The surface this binder covers on OBP7, an odorant-binding protein from the hoverfly Eupeodes corollae, is mostly helical, with a few stretches of loop. It mixes aromatic and aliphatic side chains with many charged ones.

Target sequence: MKFFIILVTLVALTAAKYELKSREEWFNIQDYCDERFKVSPEFREKHKDDKYVPKEIFRTILCYLRGLELWNDSEGFSIDKLMVGLESVKDNIKNYNAVILRQSLAQCTSDKNTEGIAPFDWAYRCFKCFTDNRYIMEAFKVATFYKEDKKDADE

The binder is an 88-residue minibinder with four helices, and it starts as: MKKKRSKERKELALWYLEIFLRRLRDSEEEDDDDDFSEELKEAIREYLRELESESEEDFENLPPPALIFLGLILFFAFAAMLEEEEEQ

Here is the predicted structure of the unmutated complex.
């Protein structure tokens, strides 16, 4: 009797695991996006006194979010990936509750009428909703200004 | 060579934050209550202060969570400015 014990189980599920981008990966994304949308030192000097920000800057920043995999034009903001970032600093977030944070983010990102809306306007609507939620903004503030504790536990 | 990129990245971040600070100033002069929370405004001012005092090397050592949410904060600041540029 030959065994057909096929470990098929498997593999069908490569768990799509999102990991925070390293500093180097972020800088590569930034360089790519800045070059693609021509945000150069000359461009910045030309527009430094403008009353309103040139549209290239908005496109460039959305390019950053795509590279970080936090935003996708088809699916919007990824709550799962936003939560990876927030959980990495959860010990610094007062009254951290992953269920409440996730629900609050979902209220802002569960968009039902995105047809005909440019990705930029969709992302703006979601982010504006985030900033109107005190719990989300407290968590974002901690994640934005978190300074890594000294890694000098060694000698 | 790498120092040159560090300087450019810091200057870019400062430029983005200066644009947002102008938005904050304009809002304070026209309305007592604008669309931005005071917590967000203060957080941006604190971050701007720290970024201006950091060396280029210290800027490049910001932890990954800070870099991710810095991008989100900058996106909101610029999107809010677009909402007010109907005439331009």
């Amino acid at each position: 009797m030959k065994f057909f014990i096929i470990l098929v189980t498997l593999v069908a599920l490569t768990a799509a695991k999102y990991e925070l981008k390293s500093r180097e990966e972020w800088f590569n994304i930034q360089d790519y996006c800045d070059e693609r949308f021509k945000v150069s030192p000359e461009f910045r000097e030309k527009h430094k006194d403008d009353k309103y920000v040139p549209k290239e800057i908005f496109r460039t920043i959305l390019c950053y979010l795509r590279g970080l995999e936090l935003w996708n034009d088809s699916e919007g903001f990824s709550i799962d990936k936003l939560m990876v970032g927030l959980e990495s600093v959860k010990d610094n977030i007062k009254n951290y509750n992953a269920v409440i944070l996730r629900q609050s983010l979902a209220q802002c990102t569960s968009d039902k009428n995105t047809e005909g809306i440019a990705p930029f306007d969709w992302a703006y609507r979601c982010f504006k909703c985030f900033t109107d939620n005190r719990y989300i903004m407290e968590a974002f503030k901690v994640a934005t200004f978190y300074k890594e504790d000294k890694k000098d536990a060694d000698e | 060579m790498k120092k040159k990129r560090s300087k450019e990245r810091k200057e870019l971040a400062l430029w983005y934050l200066e644009i947002f600070l102008r938005r904050l100033r304009d809002s304070e002069e026209e309305d007592d209550d604008d669309d931005f929370s005071e917590e967000l405004k203060e957080a941006i001012r604190e971050y701007l202060r720290e970024l201006e005092s950091e060396s280029e090397e210290d800027f490049e050592n910001l932890p990954p969570p800070a870099l991710i949410f810095l991008g989100l904060i900058l996106f909101f600041a610029f999107a809010a400015m677009l909402e007010e540029e109907e005439e331009q």

Every structure and binding effect described here is computed, and none is measured. Each candidate adds mutations to the working design, meaning the best design so far, and is compared with it. All mutations are in the binder.

## Candidate 1: Tyr16Phe, Ile19Leu, Glu50Gln

On binder helix 1, Tyr16 rests against target Ile57 and Ile19 against target Val53. Glu50, on helix 2, has no regular partner. With these mutations, predicted affinity stays about where it is.

Phe16 reaches target Ile57 and Ile61, and Gln50 meets target Phe145, but Leu19 loses contact. The gains and losses may cancel. The starting sequence remains the working design.

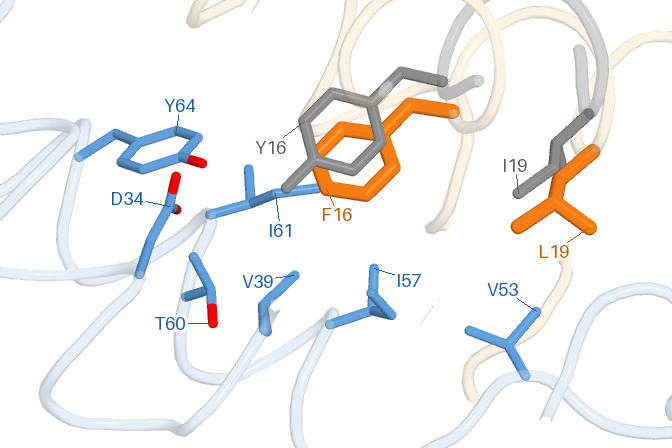
Tyr16Phe and Ile19Leu near target Val53, Ile57 and Ile61, with old side chains gray, new ones orange and target residues blue. Here and below, any dashes link polar atoms that lie close in one sampled model; the text counts only contacts that most of the models share.

## Candidate 2: Glu8Ser, Arg9Tyr, Leu12Thr

Binder Glu8, in a loop, grazes target Arg44, against which Leu12 of helix 1 packs. Between them, Arg9 lies on target Phe27 and Gln30 and forms a salt bridge with Asp31. Against the target, this form is predicted to perform far better than the working design.

Tyr9 keeps the same partners, now both packing against target Asp31 and hydrogen bonding to it. Thr12 still meets target Arg44, while Ser8 has no lasting contact. Salt bridges appear from binder Lys7 to target Asp31 and Asp34, and from binder Arg22 to target Asp49. A ring with a polar tip plausibly suits this mixed patch, though this candidate cannot apportion the credit. All three mutations are carried forward.

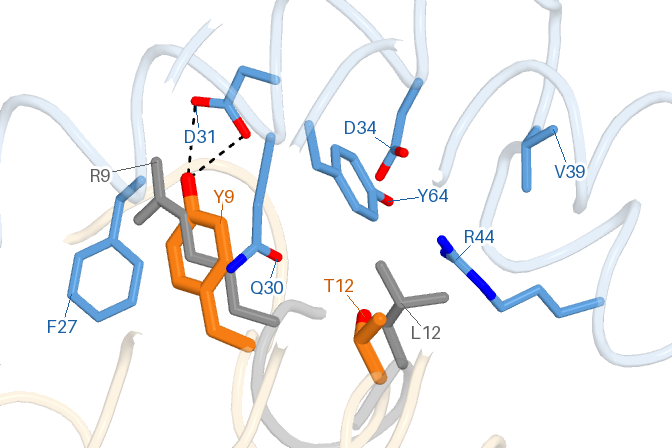
Arg9Tyr and Leu12Thr with target Phe27, Gln30, Asp31 and Arg44.

## Candidate 3: Phe69Ile

Phe69, on binder helix 4, sits among target Leu82, Gly85, Leu86, Phe140 and Ala143. In the model, Phe69Ile seems strongly unfavorable to binding.

Ile69 touches target Phe140, Ala143 and Thr144 but no longer reaches the leucines or glycine. The backbone hydrogen bond between binder Ala66 and target Ala143 also goes. The smaller, branched side chain probably cannot span this pocket, so being hydrophobic is not enough. Phe69 stays.

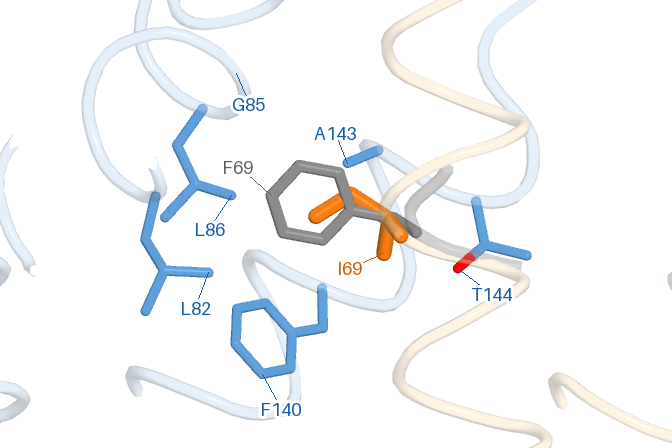
Phe69Ile with target Leu82, Gly85, Leu86, Phe140 and Ala143.

## Candidate 4: Leu72Lys, Glu85Ile

On helix 4, binder Leu72 contacts target Phe77, Phe127 and Phe140, while binder Glu85 lies against target Tyr52. Once these mutations are made, the binder is expected to grip far more loosely.

The variant cannot be placed reliably on the target, so its contacts are unknown. Burying lysine's charge among aromatic rings is a likely cost, although Glu85Ile may contribute. Neither is kept.

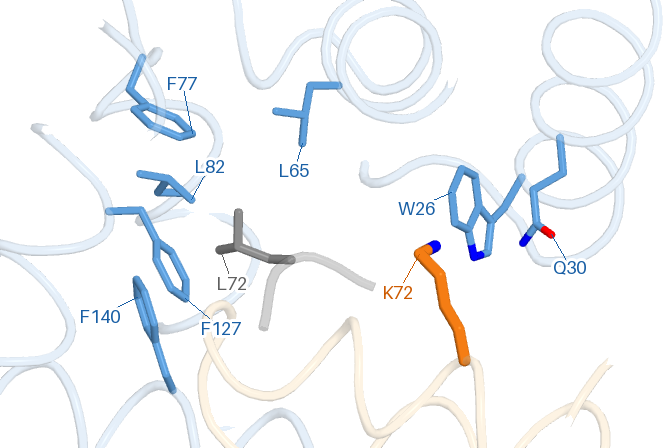
Leu72Lys, overlaid on the earlier design's pose, with target Phe77, Phe127 and Phe140.

## Candidate 5: Asp35Tyr

Binder Asp35, in a loop, leans on target Lys128 and hydrogen bonds to it through the binder backbone. The prediction flags Asp35Tyr for a loss of affinity.

The backbone bond survives, but the packing does not. Removing a negative charge near a lysine may also weaken a general attraction. Asp35 is retained.

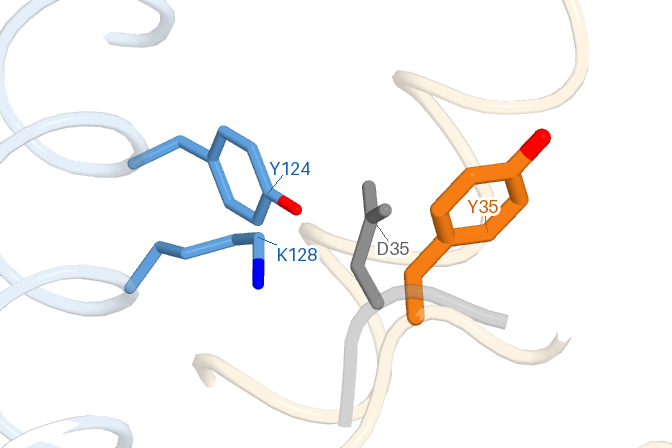
Asp35Tyr with target Tyr124 and Lys128.

## Candidate 6: Arg22Lys

From helix 1, binder Arg22 hydrogen bonds to the backbone of target Lys48 and Asp50 and pairs with Asp49. Incorporating Arg22Lys is predicted to leave affinity essentially unaltered.

Lys22 holds no consistent contact, and the salt bridge from binder Glu39 to target Arg134 disappears too. The contacts do not explain the tie, though polar links that compete with water often bring little net benefit. The working design keeps Arg22.

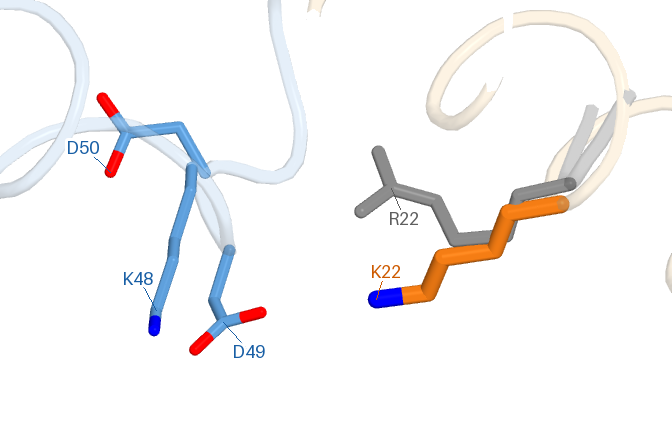
Arg22Lys with target Lys48, Asp49 and Asp50.

## Candidate 7: Tyr47Phe, Phe76Lys

Tyr47, on binder helix 2, rests on target Thr144 and Phe145. Phe76, on binder helix 4, is surrounded by target Leu65, Phe77, Phe120, Ala123, Tyr124 and Phe127. With both mutations, computed affinity falls steeply.

No dependable binding arrangement emerges. Tyr47Phe removes only a hydroxyl, whereas Phe76Lys puts a charge in an oily pocket, making it the likelier cause, though it is not tested alone. Both are dropped.

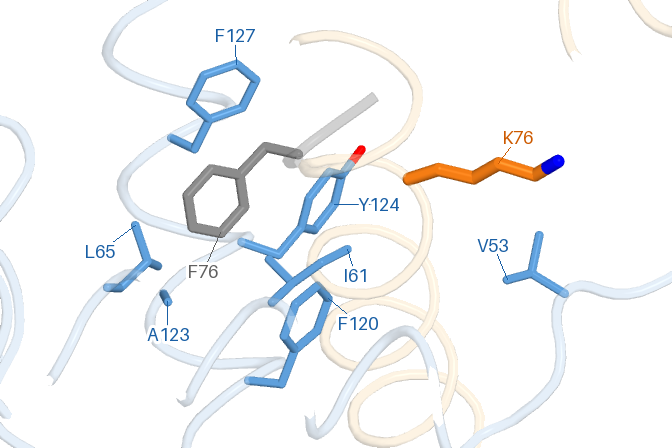
Phe76Lys, overlaid on the earlier design's pose, with target Leu65, Phe120, Tyr124 and Phe127.

## Candidate 8: Arg5Gln, Tyr47Trp, Met81Trp

Binder Arg5, in a loop, has no stable partner, and Tyr47 lies on target Thr144 and Phe145. Met81, on binder helix 4, just brushes target Val53. This form performs worse than the working design in the prediction.

The binder shifts on the target. Gln5 remains free, Trp47 keeps only target Phe145, and Trp81 meets target Tyr124, while binder Leu40 leaves target Thr131. The bulky tryptophans may force the move, but their effects cannot be separated. None is adopted.

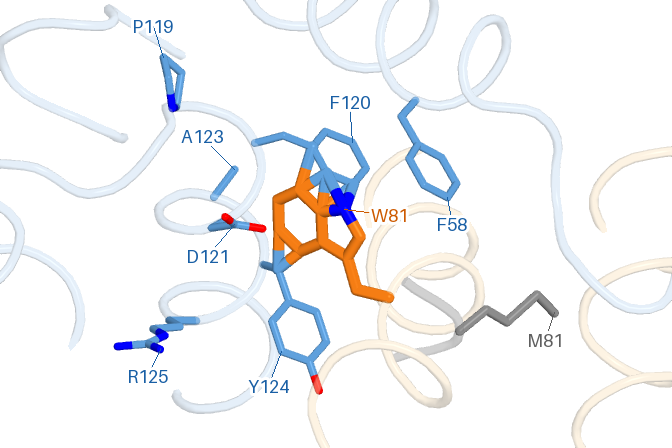
Met81Trp, with the old binder overlaid on the new pose, near target Phe120, Asp121 and Tyr124.

## Candidate 9: Tyr9Arg

Binder Tyr9 covers target Phe27, Gln30 and Asp31 and hydrogen bonds to the last. Restoring the original arginine appears, by computation, highly unfavorable to binding.

Arg9 still packs against target Phe27 and Gln30 and regains its salt bridge with Asp31, but binder Lys7 loses its links to target Asp31 and Asp34. Arginine may compete with that lysine where tyrosine leaves it room. Because binder Ser8 and Thr12 are unchanged, this reversal points to Tyr9 as a major part of the gain in candidate 2. Tyr9 stays.

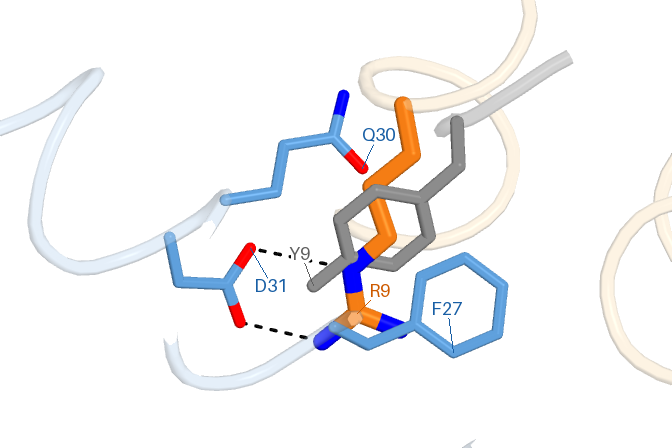
Tyr9Arg with target Phe27, Gln30 and Asp31.

## Candidate 10: Asn61His, Leu70His, Leu72Val

The backbone of Asn61, on binder helix 3, hydrogen bonds to target Arg23. On helix 4, Leu70 touches target Thr144, and Leu72 meets target Phe77, Phe127 and Phe140. Once the mutations are made, the modelled grip loosens.

His61 preserves the backbone bond, His70 only skims target Thr144, and Val72 retains just target Phe140. Thinner hydrophobic packing at binder positions 70 and 72 is a reasonable explanation, with the share of each unknown. The working design is unchanged.

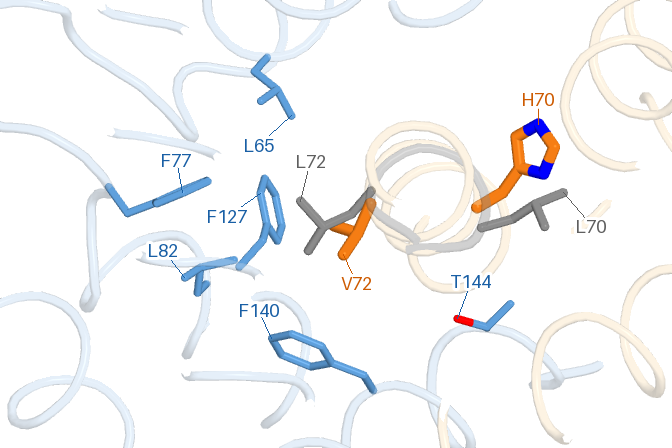
Leu72Val and Leu70His with target Phe77, Phe127, Phe140 and Thr144.

## Candidate 11: Leu70Val

Here binder Leu70, which lies against target Thr144, changes alone. Leu70Val is flagged for a predicted drop in affinity.

Val70 still touches that threonine, but binder Leu72 loses target Phe127 and binder Phe76 loses target Tyr124. Valine branches close to the backbone and suits helices less well than leucine, so it may unsettle how helix 4 sits. Leu70 is kept.

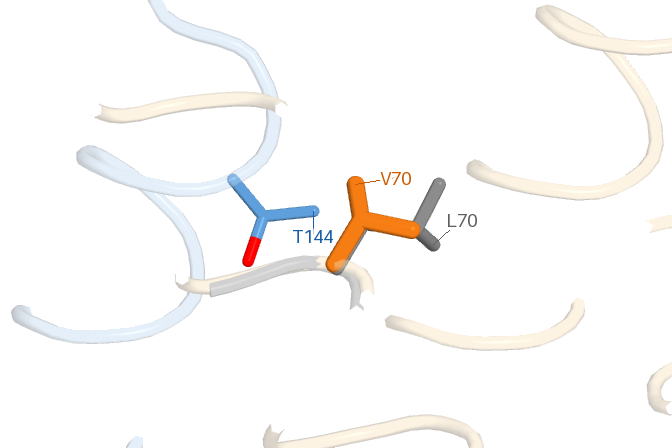
Leu70Val with target Thr144.

## Candidate 12: Tyr47Ile

Binder Tyr47, resting on target Thr144 and Phe145, now changes by itself. Incorporating Tyr47Ile is expected to boost affinity.

Ile47 has the same partners, and binder Leu72 loses its contact with target Phe127, so the contacts offer no clear reason. A compact aliphatic group may simply fit here more comfortably than a ring. Ile47 joins the working design.

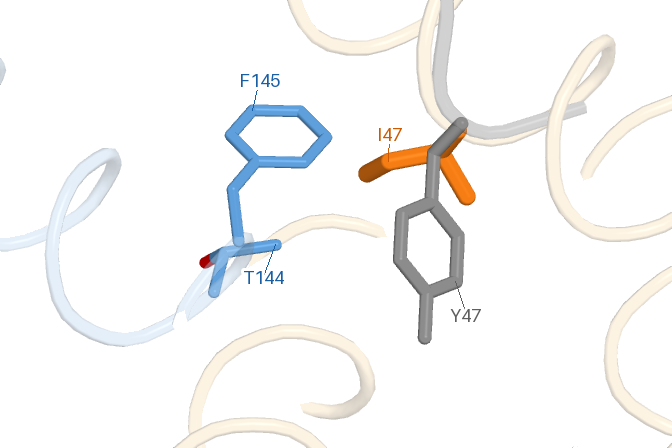
Tyr47Ile with target Thr144 and Phe145.

## Candidate 13: Arg5Lys, Lys7Arg

In the binder's opening loop, Arg5 lightly touches target Glu24 and Phe27. Binder Lys7 pairs with target Asp31 and Asp34, close to the like charge of target Arg44. If the two residues are swapped, predicted affinity decreases.

Arg7 keeps the salt bridges, and Lys5 has no settled contact. Farther away, binder Asn61 and Pro64 lose target Arg23, and binder Ile68 loses target Trp26. The local contacts give little explanation, but conserving charge evidently does not guarantee the same fit. The swap is discarded.

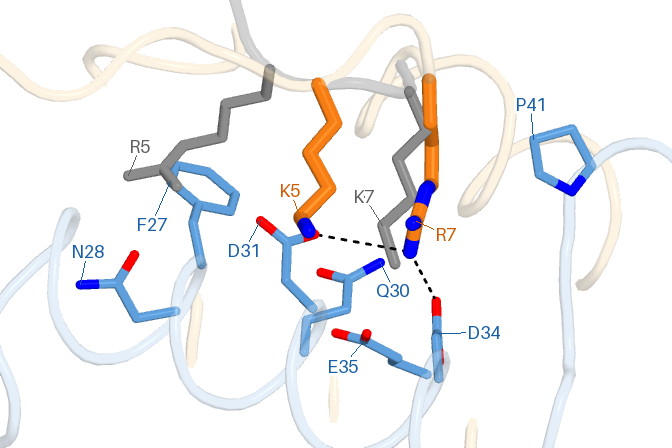
Lys7Arg and Arg5Lys with target Phe27, Asp31 and Asp34.

## Candidate 14: Leu82Met, Glu83Lys

Near the end of helix 4, binder Leu82 contacts target Val53 and Phe58, and binder Glu83 lies against target Tyr52. Once both are mutated, the binder is predicted to grip more tightly.

Met82 lies against target Phe58 and Phe120. Binder Lys83 forms a salt bridge with target Asp121 and runs along Tyr124, while binder Glu42 and Glu46 pair with target Lys141. Flexible methionine may adapt well to the rings, and the charge reversal complements the aspartate. Either or both could account for the gain, and both are carried forward.

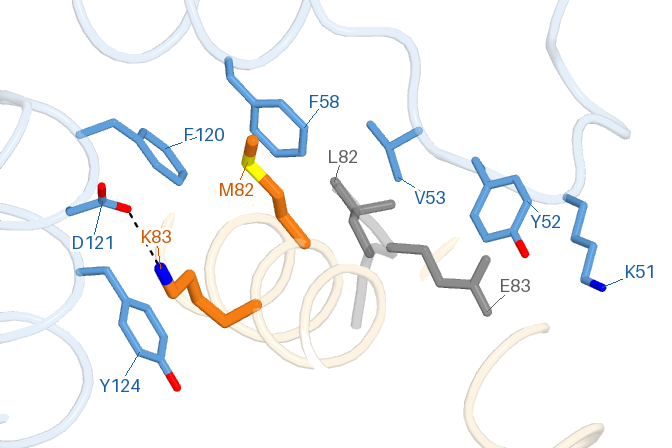
Leu82Met and Glu83Lys with target Phe58, Phe120, Asp121 and Tyr124.

## Candidate 15: Pro65Ile

At the start of helix 4, binder Pro65 nestles against target Leu20 and Val89. Placed in the working design, Pro65Ile seems very unfavorable to modelled binding.

Ile65 finds no lasting partner and the binder shifts, pulling its Tyr16 from target Ile57 and its Ser37 and Leu40 from target Thr131. Proline restricts the backbone and suits the first turn of a helix, so it probably helps position this one. Pro65 stays.

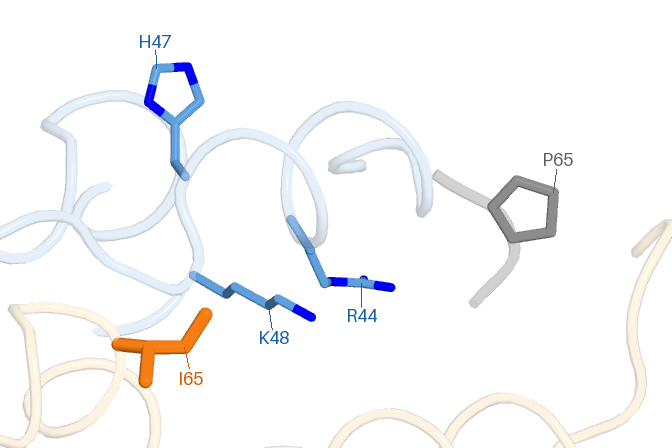
Pro65Ile, with the old binder overlaid on the new pose, and target Arg44, His47 and Lys48.

## Candidate 16: Ile19Leu, Phe36Arg

Binder Ile19 now only grazes target Lys48, and binder Phe36, in a loop, has no persistent target contact. Against the target, this form is computed to perform far worse than the working design.

Leu19 meets target Val53, and Arg36 moves onto target Thr131 and Asp132. Binder Ser37 loses its hold on that threonine, and binder Glu39 leaves target Met137. Since Ile19Leu is tolerated in candidate 1, arginine disturbing the loop is the likelier cause, but the different backgrounds leave this uncertain. Neither mutation is kept.

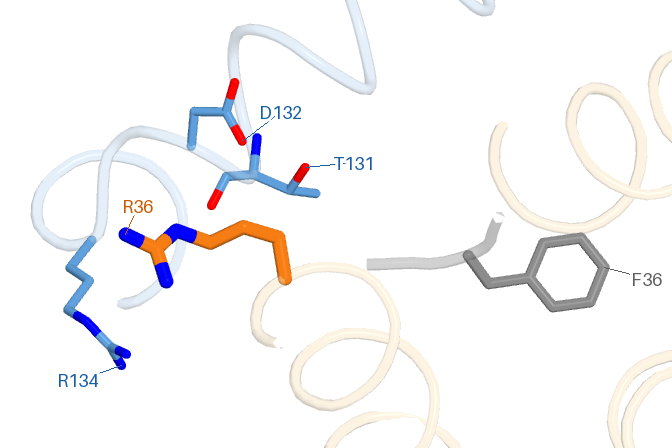
Phe36Arg, with the old binder overlaid on the new pose, near target Thr131, Asp132 and Arg134.

## Candidate 17: Ile68Glu

Ile68, on binder helix 4, tucks among target Leu20, Lys21, Trp26 and Leu68. The prediction flags Ile68Glu for a large affinity loss.

The model finds no trustworthy placement for this variant. Glutamate would have to shed water to enter a largely nonpolar site, a cost the nearby target lysine probably cannot repay. Ile68 is retained.

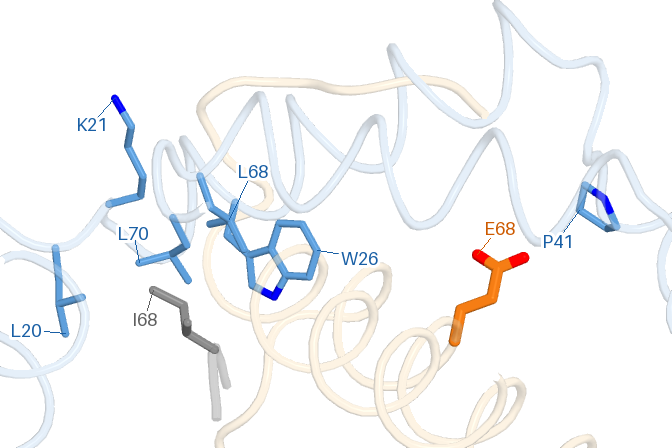
Ile68Glu, overlaid on the earlier design's pose, with target Leu20, Lys21, Trp26 and Leu68.

## The final design and what OBP7 favors

The best design overall is candidate 14, which carries Glu8Ser, Arg9Tyr, Leu12Thr, Tyr47Ile, Leu82Met and Glu83Lys. It is predicted to bind far better than the starting design, and its interface is modelled with confidence.

Final sequence: MKKKRSKSYKETALWYLEIFLRRLRDSEEEDDDDDFSEELKEAIREILRELESESEEDFENLPPPALIFLGLILFFAFAAMMKEEEEQ

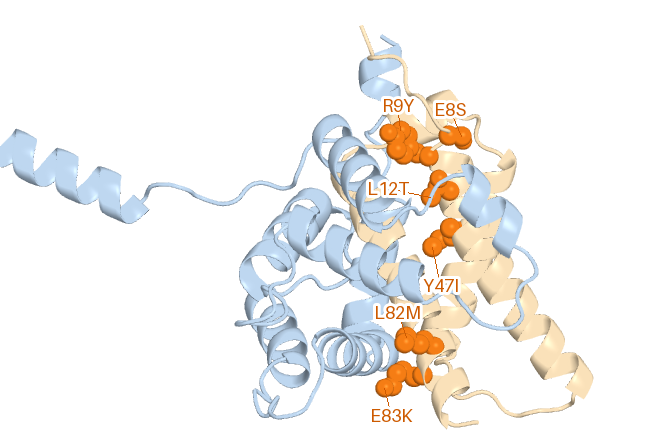
The final complex, with the target pale blue, the binder pale orange and side chains that differ from the start as orange spheres.

The predictions favor an interface built around the hydrophobic residues of binder helix 4: proline at 65, isoleucine at 68, a full aromatic ring at 69 and leucine at 70. Leu72 and Phe76 probably belong to this set, although they change only alongside other mutations. At the end of that helix, Met82 and Lys83 are favored as a pair, facing target aromatic rings and Asp121.

Elsewhere, the predictions strongly prefer tyrosine to arginine at binder position 9, over target Phe27, Gln30 and Asp31, with binder Lys7 reaching the nearby aspartates. They prefer isoleucine to tyrosine at binder position 47, against target Thr144 and Phe145, and aspartate to tyrosine at binder position 35, beside target Lys128.

They argue against putting charges at binder positions 68, 72 or 76, shortening the hydrophobic side chains in the middle of that interface, or replacing Pro65. More tentatively, they discourage tryptophans at binder positions 47 and 81 and arginine at 36. Overall, they favor nonpolar side chains sized to the target's pockets, with complementary charges around them.